# Substitutions in a minibinder against a FrmR-family regulator

An arginine set between acidic and hydrophobic neighbours was the most distinctive residue of this largely helical site. The target was a FrmR-family DNA-binding transcriptional regulator from *Pseudomonas lini*, possibly one domain of it. Nothing here was measured: every structure and every effect on binding is a computed prediction.

Target sequence: MLAKNDDAGQPDLLTPAISVTMHYIGVGGIRMSHIHEHKEDLLNRVRRIAGQVQAVERALESDAECAKTLHLVAAIRGAVNGLMDQFIDAHAREHVARPGLSDEARAEGVEDLLQAIRRYSK

Starting binder: DDDDDSSSRRKRILKKALKELVEYIEAGKSSKRLLISALRLIFALSEPGVLDDEEFQKYYNIVAEKASQ

Predicted structure:
Amino acid sequence: MLAKNDDAGQPDLLTPAISVTMHYIGVGGIRMSHIHEHKEDLLNRVRRIAGQVQAVERALESDAECAKTLHLVAAIRGAVNGLMDQFIDAHAREHVARPGLSDEARAEGVEDLLQAIRRYSK
Amino acid sequence: DDDDDSSSRRKRILKKALKELVEYIEAGKSSKRLLISALRLIFALSEPGVLDDEEFQKYYNIVAEKASQ
């Protein structure tokens, strides 16, 4: 699989956001090739999170009650956690459990999963 | 709450991945590197709430037996 991020520098702002999100949420060992197969769904989830962040911005600009703003932030945390679970699940299916992987490829998939677990499982 | 549901979902995802990996290992021959990586995953998931003692012992015995062959 060729590196799909050859369109680096594209005005597609969500591709860099997916890469940054993977890096910061502890899936830095997850290979990008499996993300290509789920790109549209992942982009939609990221767009939803971006909208939720914008809602927090508007609430702060309007001096919304602290409790309301906290509920919005809690929703964002849940959405990010769900996104992280989706990355982990997709990685495990494609790189650990998938039939036909060589033992070496499977071992790499396990090691990448271990890296994600250590950084972001809590 | 989403955090509680997400934590439970993540544990189920990780346990499913390990179960499928161990089934693959049990069903055939696996390289030493894969067996070592599987053991590392088993130990990493041995925390309370992911693998209980019975699950840990079961998966460990399967993988360690293959590693000794």

That arginine was the target's Arg106, and the 69-residue binder met the site mainly through two helices. Below, residues numbered up to 69 are the binder's, and all higher numbers are the target's. Each mutant was built on, and compared with, the best design so far, called the incumbent.

## 1. S6L+R9Y

In the binder's first helix, Ser6 hydrogen-bonded to the target's Asp85, and Arg9 formed a salt bridge with it. In the predictions, this mutant looked like a worse binder than the incumbent. Leu6 only grazed the surface, and Tyr9 rested on Asp85 without balancing its charge. The carboxylate probably missed its polar partners.

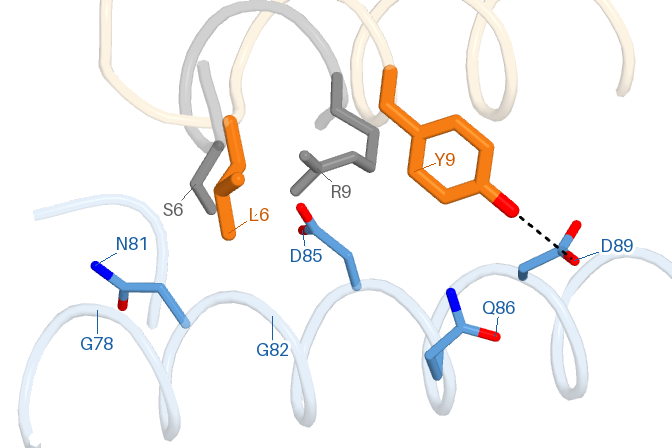
S6L+R9Y near Asn81, Asp85 and Asp89, with old side chains gray, new ones orange and target residues blue. Here and below, any dashes link polar atoms that lie close in one sampled model; the text counts only contacts that most of the models share.

## 2. A17F+L21M+R40M

In the first helix, Ala17 brushed Ala92 and Val96, while Leu21 lay against Val96, Arg106 and Val110. In the second, Arg40 paired with Glu111, close to the like-charged Arg118. The modelled interaction lost a great deal of strength. No reliable pose emerged, leaving the cause open, though phenylalanine may have been too bulky for the alanine's place.

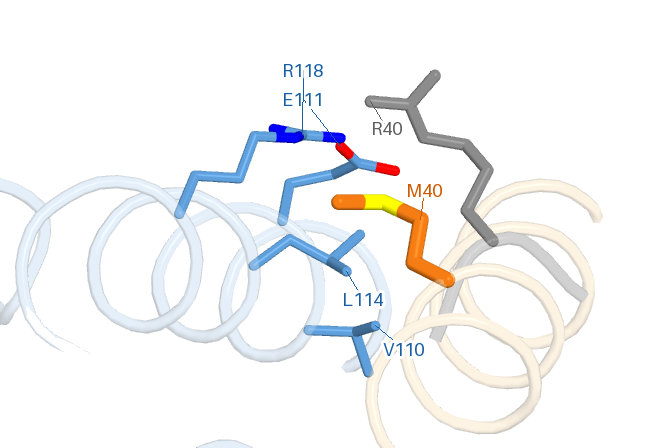
R40M overlaid on the incumbent's pose, near Glu111, Leu114 and Arg118.

## 3. S37N+A44G

Along the second helix, Ser37 sat against Ala107, Val110 and Glu111, hydrogen-bonding to the last, and Ala44 skimmed Leu114. The predicted effect on binding was a large reduction. The mutant could not be placed with confidence. Asparagine may have crowded a close approach, or glycine may have loosened the helix.

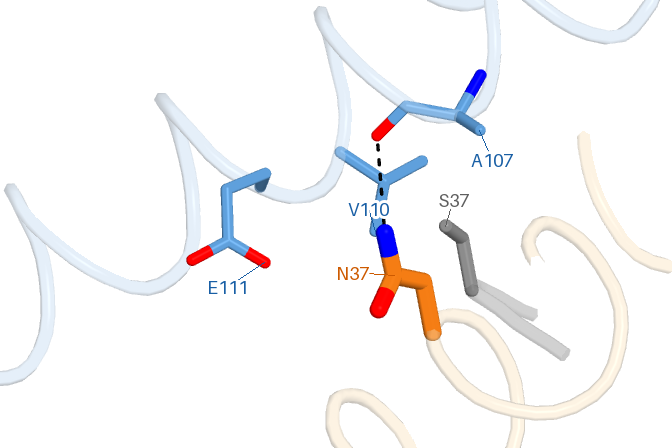
S37N beside Ala107, Val110 and Glu111.

## 4. L21I+R40V

These substitutions replaced the leucine on Val96, Arg106 and Val110 and the arginine paired with Glu111. Computed engagement of the target waned sharply, and the binding geometry became uncertain. Both new side chains branch next to the backbone, which changes their fit and suits a helix less well, but neither was tested alone.

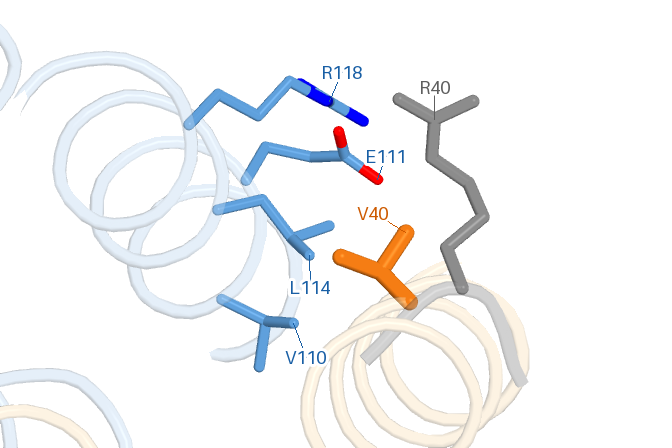
R40V overlaid on the incumbent's pose, near Val110, Glu111 and Arg118.

## 5. L34Y+A38L

Early in the second helix, Leu34 nestled against Asp103, Arg106 and Ala107, while Ala38 had no consistent target contact. The mutant looked like a far worse binder in the model, with no trustworthy pose. Tyrosine may not have fitted the leucine's space, or the larger Leu38 may have disturbed the binder's own packing.

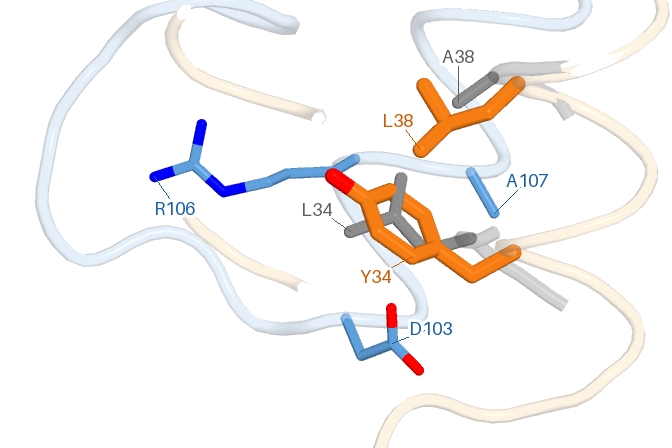
L34Y+A38L with Asp103, Arg106 and Ala107.

## 6. L21R+L34F

Both leucines flanked the target's Arg106, with Leu21 also reaching Val96 and Val110, and Leu34 reaching Asp103 and Ala107. The interaction was predicted to lose much of its strength, and no dependable complex formed. Arg21 would have brought positive charge beside valines and another arginine, a plausible penalty on top of any misfit of the phenyl ring.

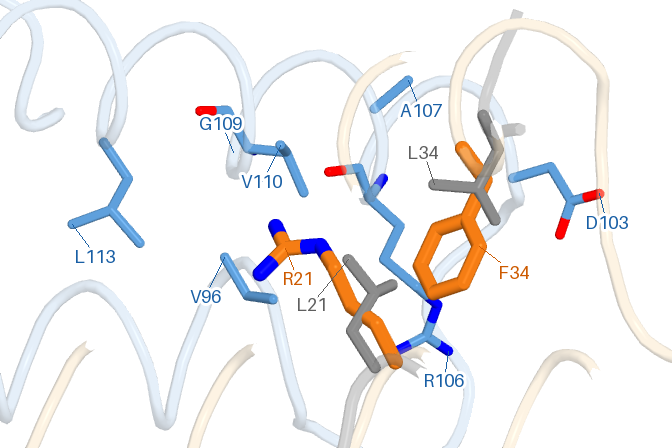
L21R+L34F overlaid on the incumbent's pose, around Val96, Arg106 and Val110.

## 7. Y24I+L34A

Tyr24, in the first helix, hydrogen-bonded to Asp103 and leaned on Arg106, two residues that Leu34 also covered. The computed effect was a steep reduction in binding, without a credible pose. Isoleucine has no hydroxyl and alanine fills little space, so the pair probably left this patch poorly covered.

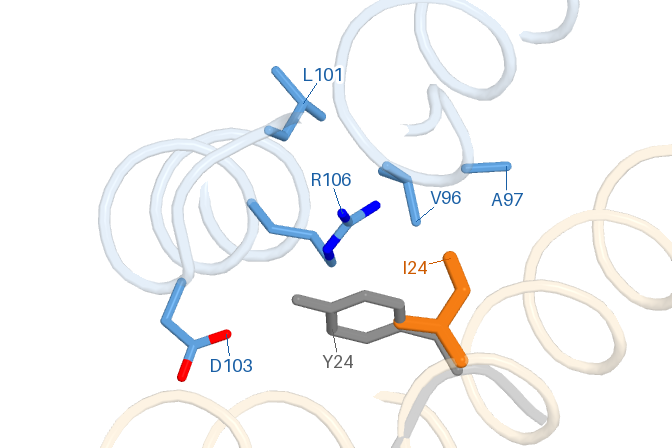
Y24I near Val96, Asp103 and Arg106.

## 8. R40E+P48R

Arg40 bridged to Glu111 but lay near Arg118, and Pro48, further along the second helix, made no regular contact. Predicted engagement intensified, and the mutant became the incumbent.

Glu40 only brushed Leu114 and Arg118, whereas Arg48 lay along Ile117 and Arg118. The binder's Arg33 picked up Glu111, Ser37 lost its hydrogen bond and its contact with Ala107, and Lys16 came near the like-charged Arg93. Relief of repulsion at position 40, new packing at 48 and removal of a helical proline could each have helped.

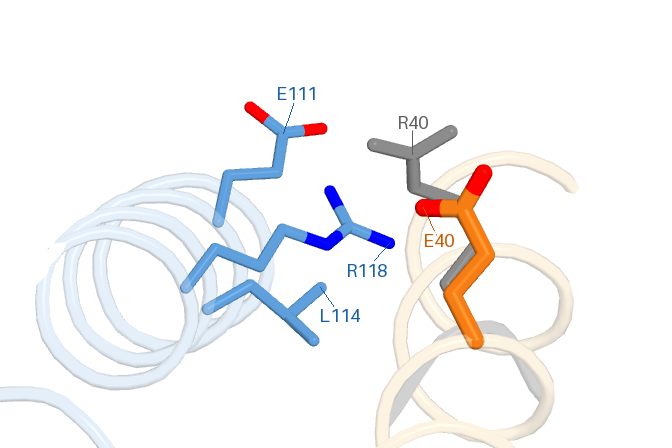
R40E beside Glu111, Leu114 and Arg118.

## 9. K29P+S31V

In the loop between the binder's helices, Lys29 grazed Asp103, and Ser31 rested on it with a backbone hydrogen bond. The mutant looked like neither a better nor a worse binder in the predictions, so the incumbent stayed. Pro29 and Val31 preserved those contacts, and Tyr24 added packing on Asp103. A bond made by the backbone presumably did not need serine.

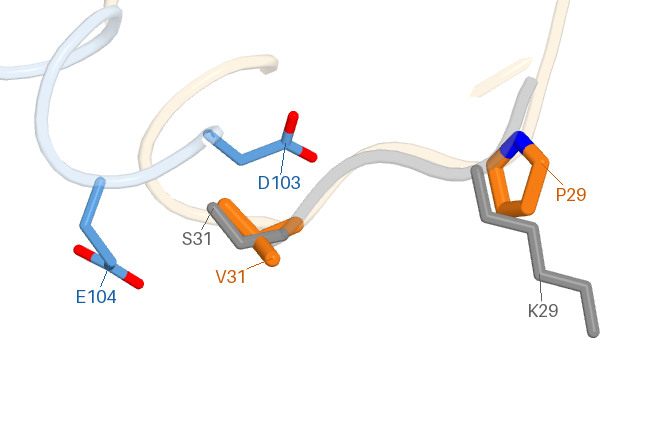
K29P+S31V near Asp103 and Glu104.

## 10. S8G+E20A+S31V

In the first helix, Ser8 had no lasting target contact and Glu20 lay on Ala97, while Ser31 held Asp103 from the loop. The modelled interaction kept about the incumbent's strength, and the substitutions were not retained. Gly8 stayed clear, Ala20 still met Ala97, and Val31 kept the backbone bond. Arg10 gained Met84 as Arg33 lost Glu108. The charge of Glu20 seemed dispensable.

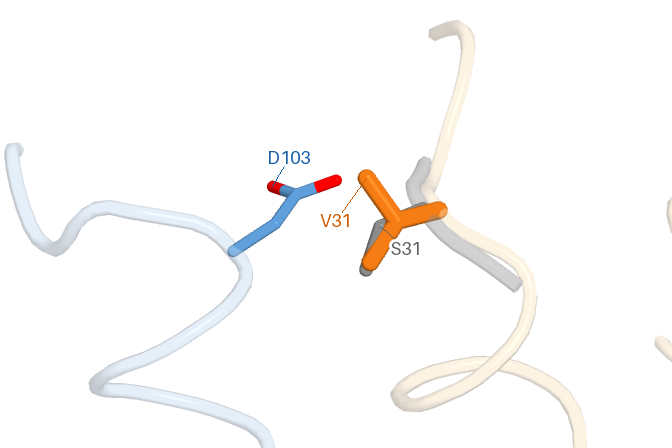
S31V beside Asp103.

## 11. L21I+R48D

Leu21 spanned Val96, Arg106 and Val110, and Arg48 covered Ile117 and Arg118. The predicted effect on binding was a reduction. Ile21 kept Val96 and Arg106 but missed Val110, and Asp48 hardly reached Ile117. Aspartate made no salt bridge with Arg118, suggesting that reach mattered more than opposite charge there.

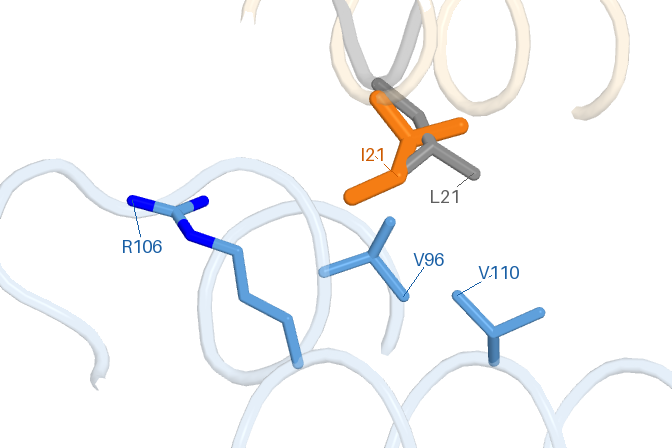
L21I among Val96, Arg106 and Val110.

## 12. R33F+A44L

Arg33, at the start of the second helix, bridged to Glu104, Glu108 and Glu111 and lay over Ala107. Ala44 just touched Leu114. Computed engagement waned.

Phe33 merely brushed Ala107, although Leu44 packed against Leu114, Ile117 and Arg118. Among other shifts, Ser37 regained its hydrogen bond, Glu40 approached the like-charged Glu111, and Leu41 lost Leu113. The added hydrophobic contact apparently could not make up for the lost salt bridges and these rearrangements.

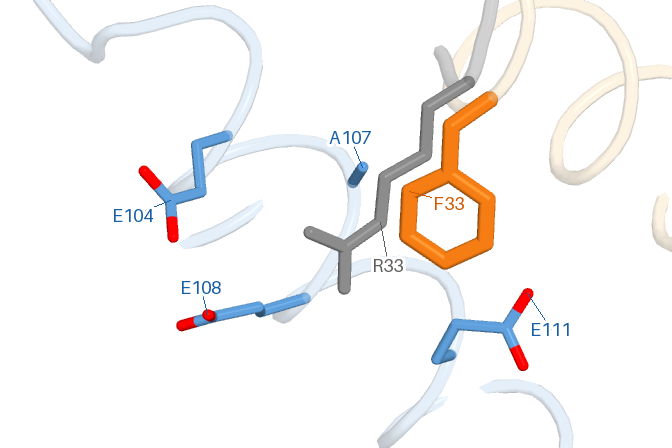
R33F with Glu104, Ala107, Glu108 and Glu111.

## 13. L34A+L41V+A44E

On the second helix, Leu34 met Asp103, Arg106 and Ala107, Leu41 met Val110, Leu113 and Leu114, and Ala44 skimmed Leu114. The mutant looked like a much worse binder in the model, and its placement was unresolved. Shortening both leucines while adding charge beside Leu114 probably eroded the hydrophobic face.

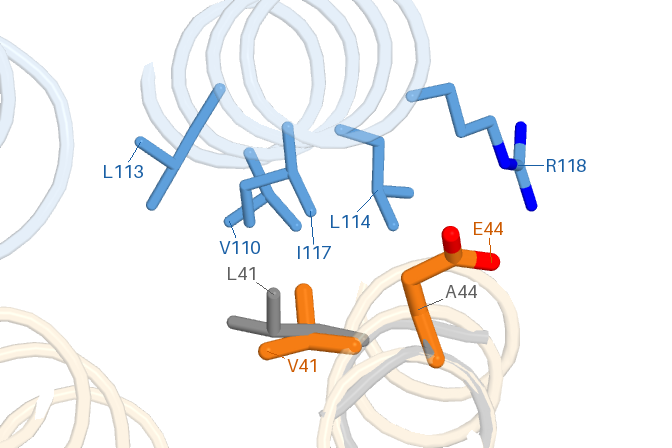
L41V+A44E overlaid on the incumbent's pose, near Val110, Leu113 and Leu114.

## 14. L14Y+K16R+E23S

In the first helix, Leu14 now packed only on Ile117, Lys16 sat near the like-charged Arg93, and Glu23 made no sustained contact. The predicted interaction gained strength, and this mutant became the incumbent.

Tyr14 spread across Ile88, Leu113 and Ile117. Arg16 formed a salt bridge with Asp89, though still near Arg93, and Arg10 gained packing on Met84. Ser23 stayed off the target. Broader hydrophobic coverage and the new ion pair were the likely contributors, but their shares could not be separated.

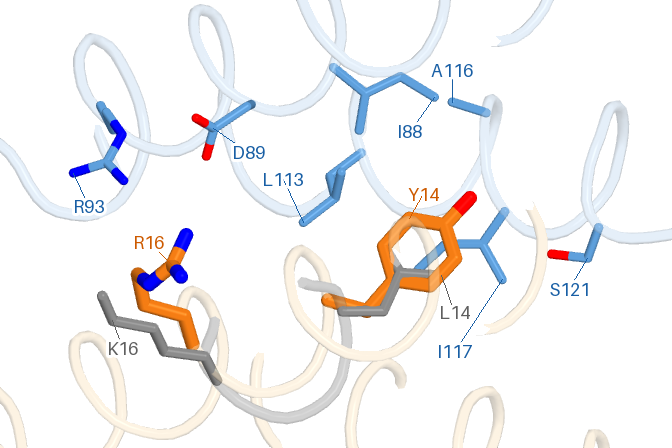
L14Y+K16R with Ile88, Asp89, Arg93, Leu113 and Ile117.

## 15. I13V+S31N+L34W

Ile13, in the first helix, lay against Asp85, Ile88 and Asp89. Ser31 held Asp103, and Leu34 met Asp103, Arg106 and Ala107. The modelled effect was a large reduction in binding, with no convincing pose. Since position 31 had already tolerated valine, suspicion fell more on the bulky tryptophan or the shortened side chain at 13.

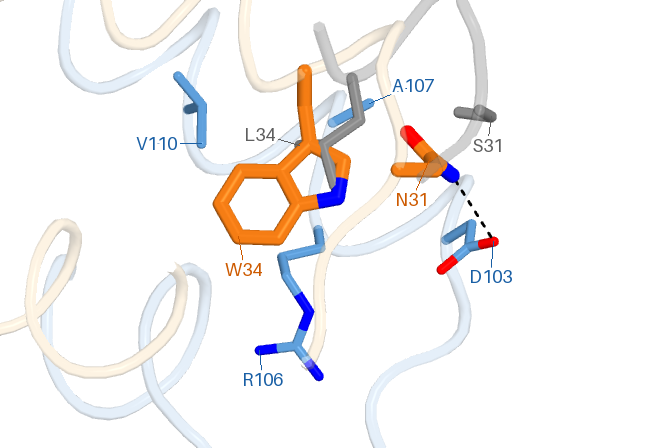
S31N+L34W near Asp103, Arg106 and Ala107.

## 16. R33N+L34D+E40Y

Arg33 paired with Glu104, Glu108 and Glu111, Leu34 rested on Asp103, Arg106 and Ala107, and Glu40 grazed Leu114. Predicted engagement fell away steeply, and the mutant found no well-defined position. Removing a positive charge and adding a negative one beside so many target carboxylates was probably unfavorable.

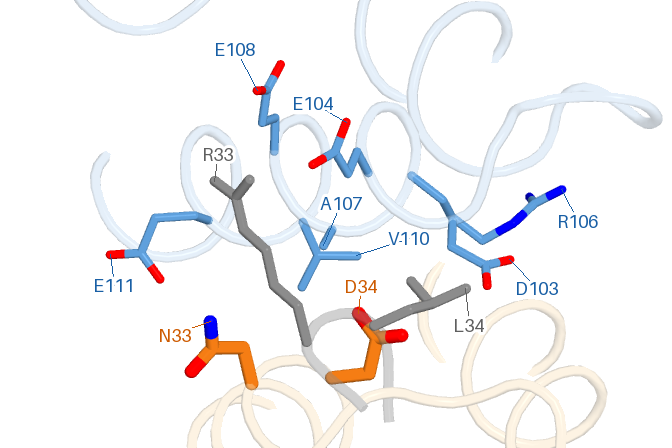
R33N+L34D facing Asp103, Glu104, Arg106, Glu108 and Glu111.

## 17. Y14V+Y24E+R48I

Tyr14 covered Ile88, Leu113 and Ile117, Tyr24 bonded to Asp103 and lay on Arg106, and Arg48 covered Ile117 and Arg118. By prediction, the mutant looked like a far worse binder. Val14 kept only Ile117, and Ile48 scarcely touched Ile117 and Ser121. Glu24 formed a salt bridge with Arg106 but lost the bond to Asp103. The new ion pair evidently did not offset the lost contacts.

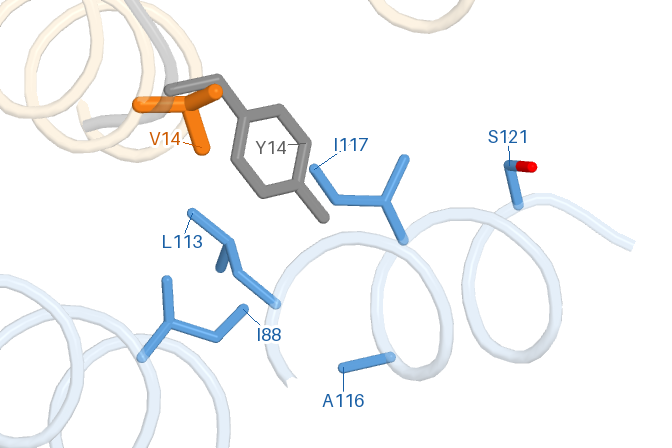
Y14V near Ile88, Leu113 and Ile117.

## 18. L21A+S30V

Leu21 lay against Val96, Arg106 and Val110, while Ser30, in the loop, only brushed Asp103. The computed interaction lost much of its strength, and no reliable pose remained. A gap left by alanine over the two valines was the likelier cause, though an effect on the loop was not excluded.

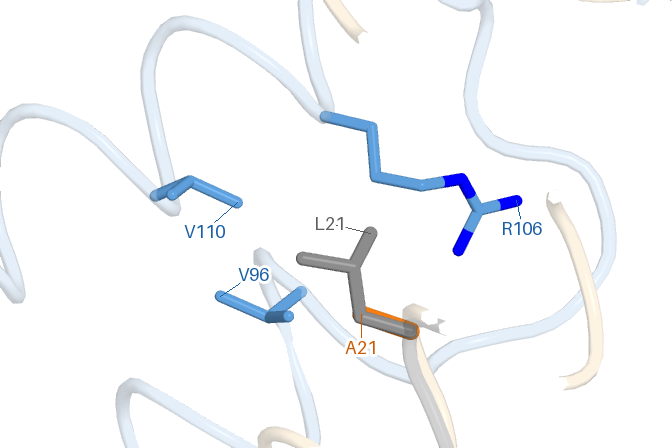
L21A overlaid on the incumbent's pose, with Val96, Arg106 and Val110.

## The final design

Mutant 14 was the best overall, carrying L14Y+K16R+E23S+R40E+P48R. It was predicted to bind far better than the starting design, with a confidently modelled interface.

Final binder: DDDDDSSSRRKRIYKRALKELVSYIEAGKSSKRLLISALELIFALSERGVLDDEEFQKYYNIVAEKASQ

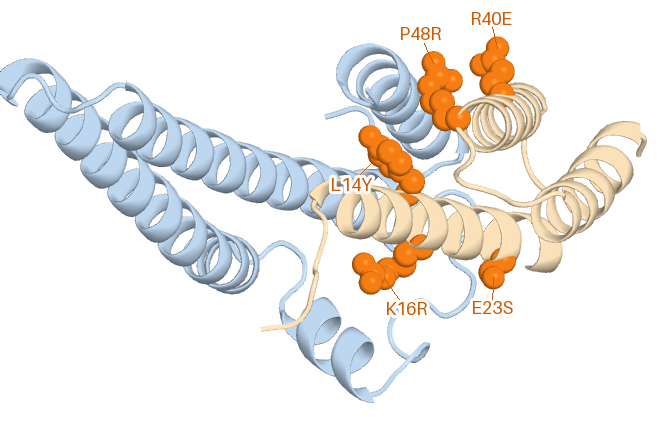
The final complex, with the target pale blue, the binder pale orange and side chains that differ from the start as orange spheres.

## What the target wants from a binder

The predictions favored a hydrophobic centre fitted to the target's Ile88, Val96, Val110, Leu113, Leu114 and Ile117. The binder supplied it through Ile13, the broad ring of Tyr14, and Leu21, Leu41 and Leu45. Leu34 and Tyr24 covered the patch around Arg106, with the tyrosine bonding to Asp103. Every mutant that replaced Leu21 or Leu34 fared worse, whether the new side chain was larger or smaller, although each also carried other substitutions.

Around that centre, the predictions favored arginines facing carboxylates: Arg9 and Arg10 at Asp85, Arg16 at Asp89, and Arg33 at Glu104, Glu108 and Glu111. They also favored a long side chain at 48 to reach Ile117 and Arg118, paired with glutamate in place of arginine at 40. Positions 8, 20, 29 and 31 tolerated the substitutions in mutants 9 and 10, where the loop's backbone bond to Asp103 survived.

The changes to avoid, on these predictions, were resizing the central leucines, putting charge in their place, shortening the side chains that reach the hydrophobic patch, and trading the salt bridges at 9 and 33 for aromatic rings.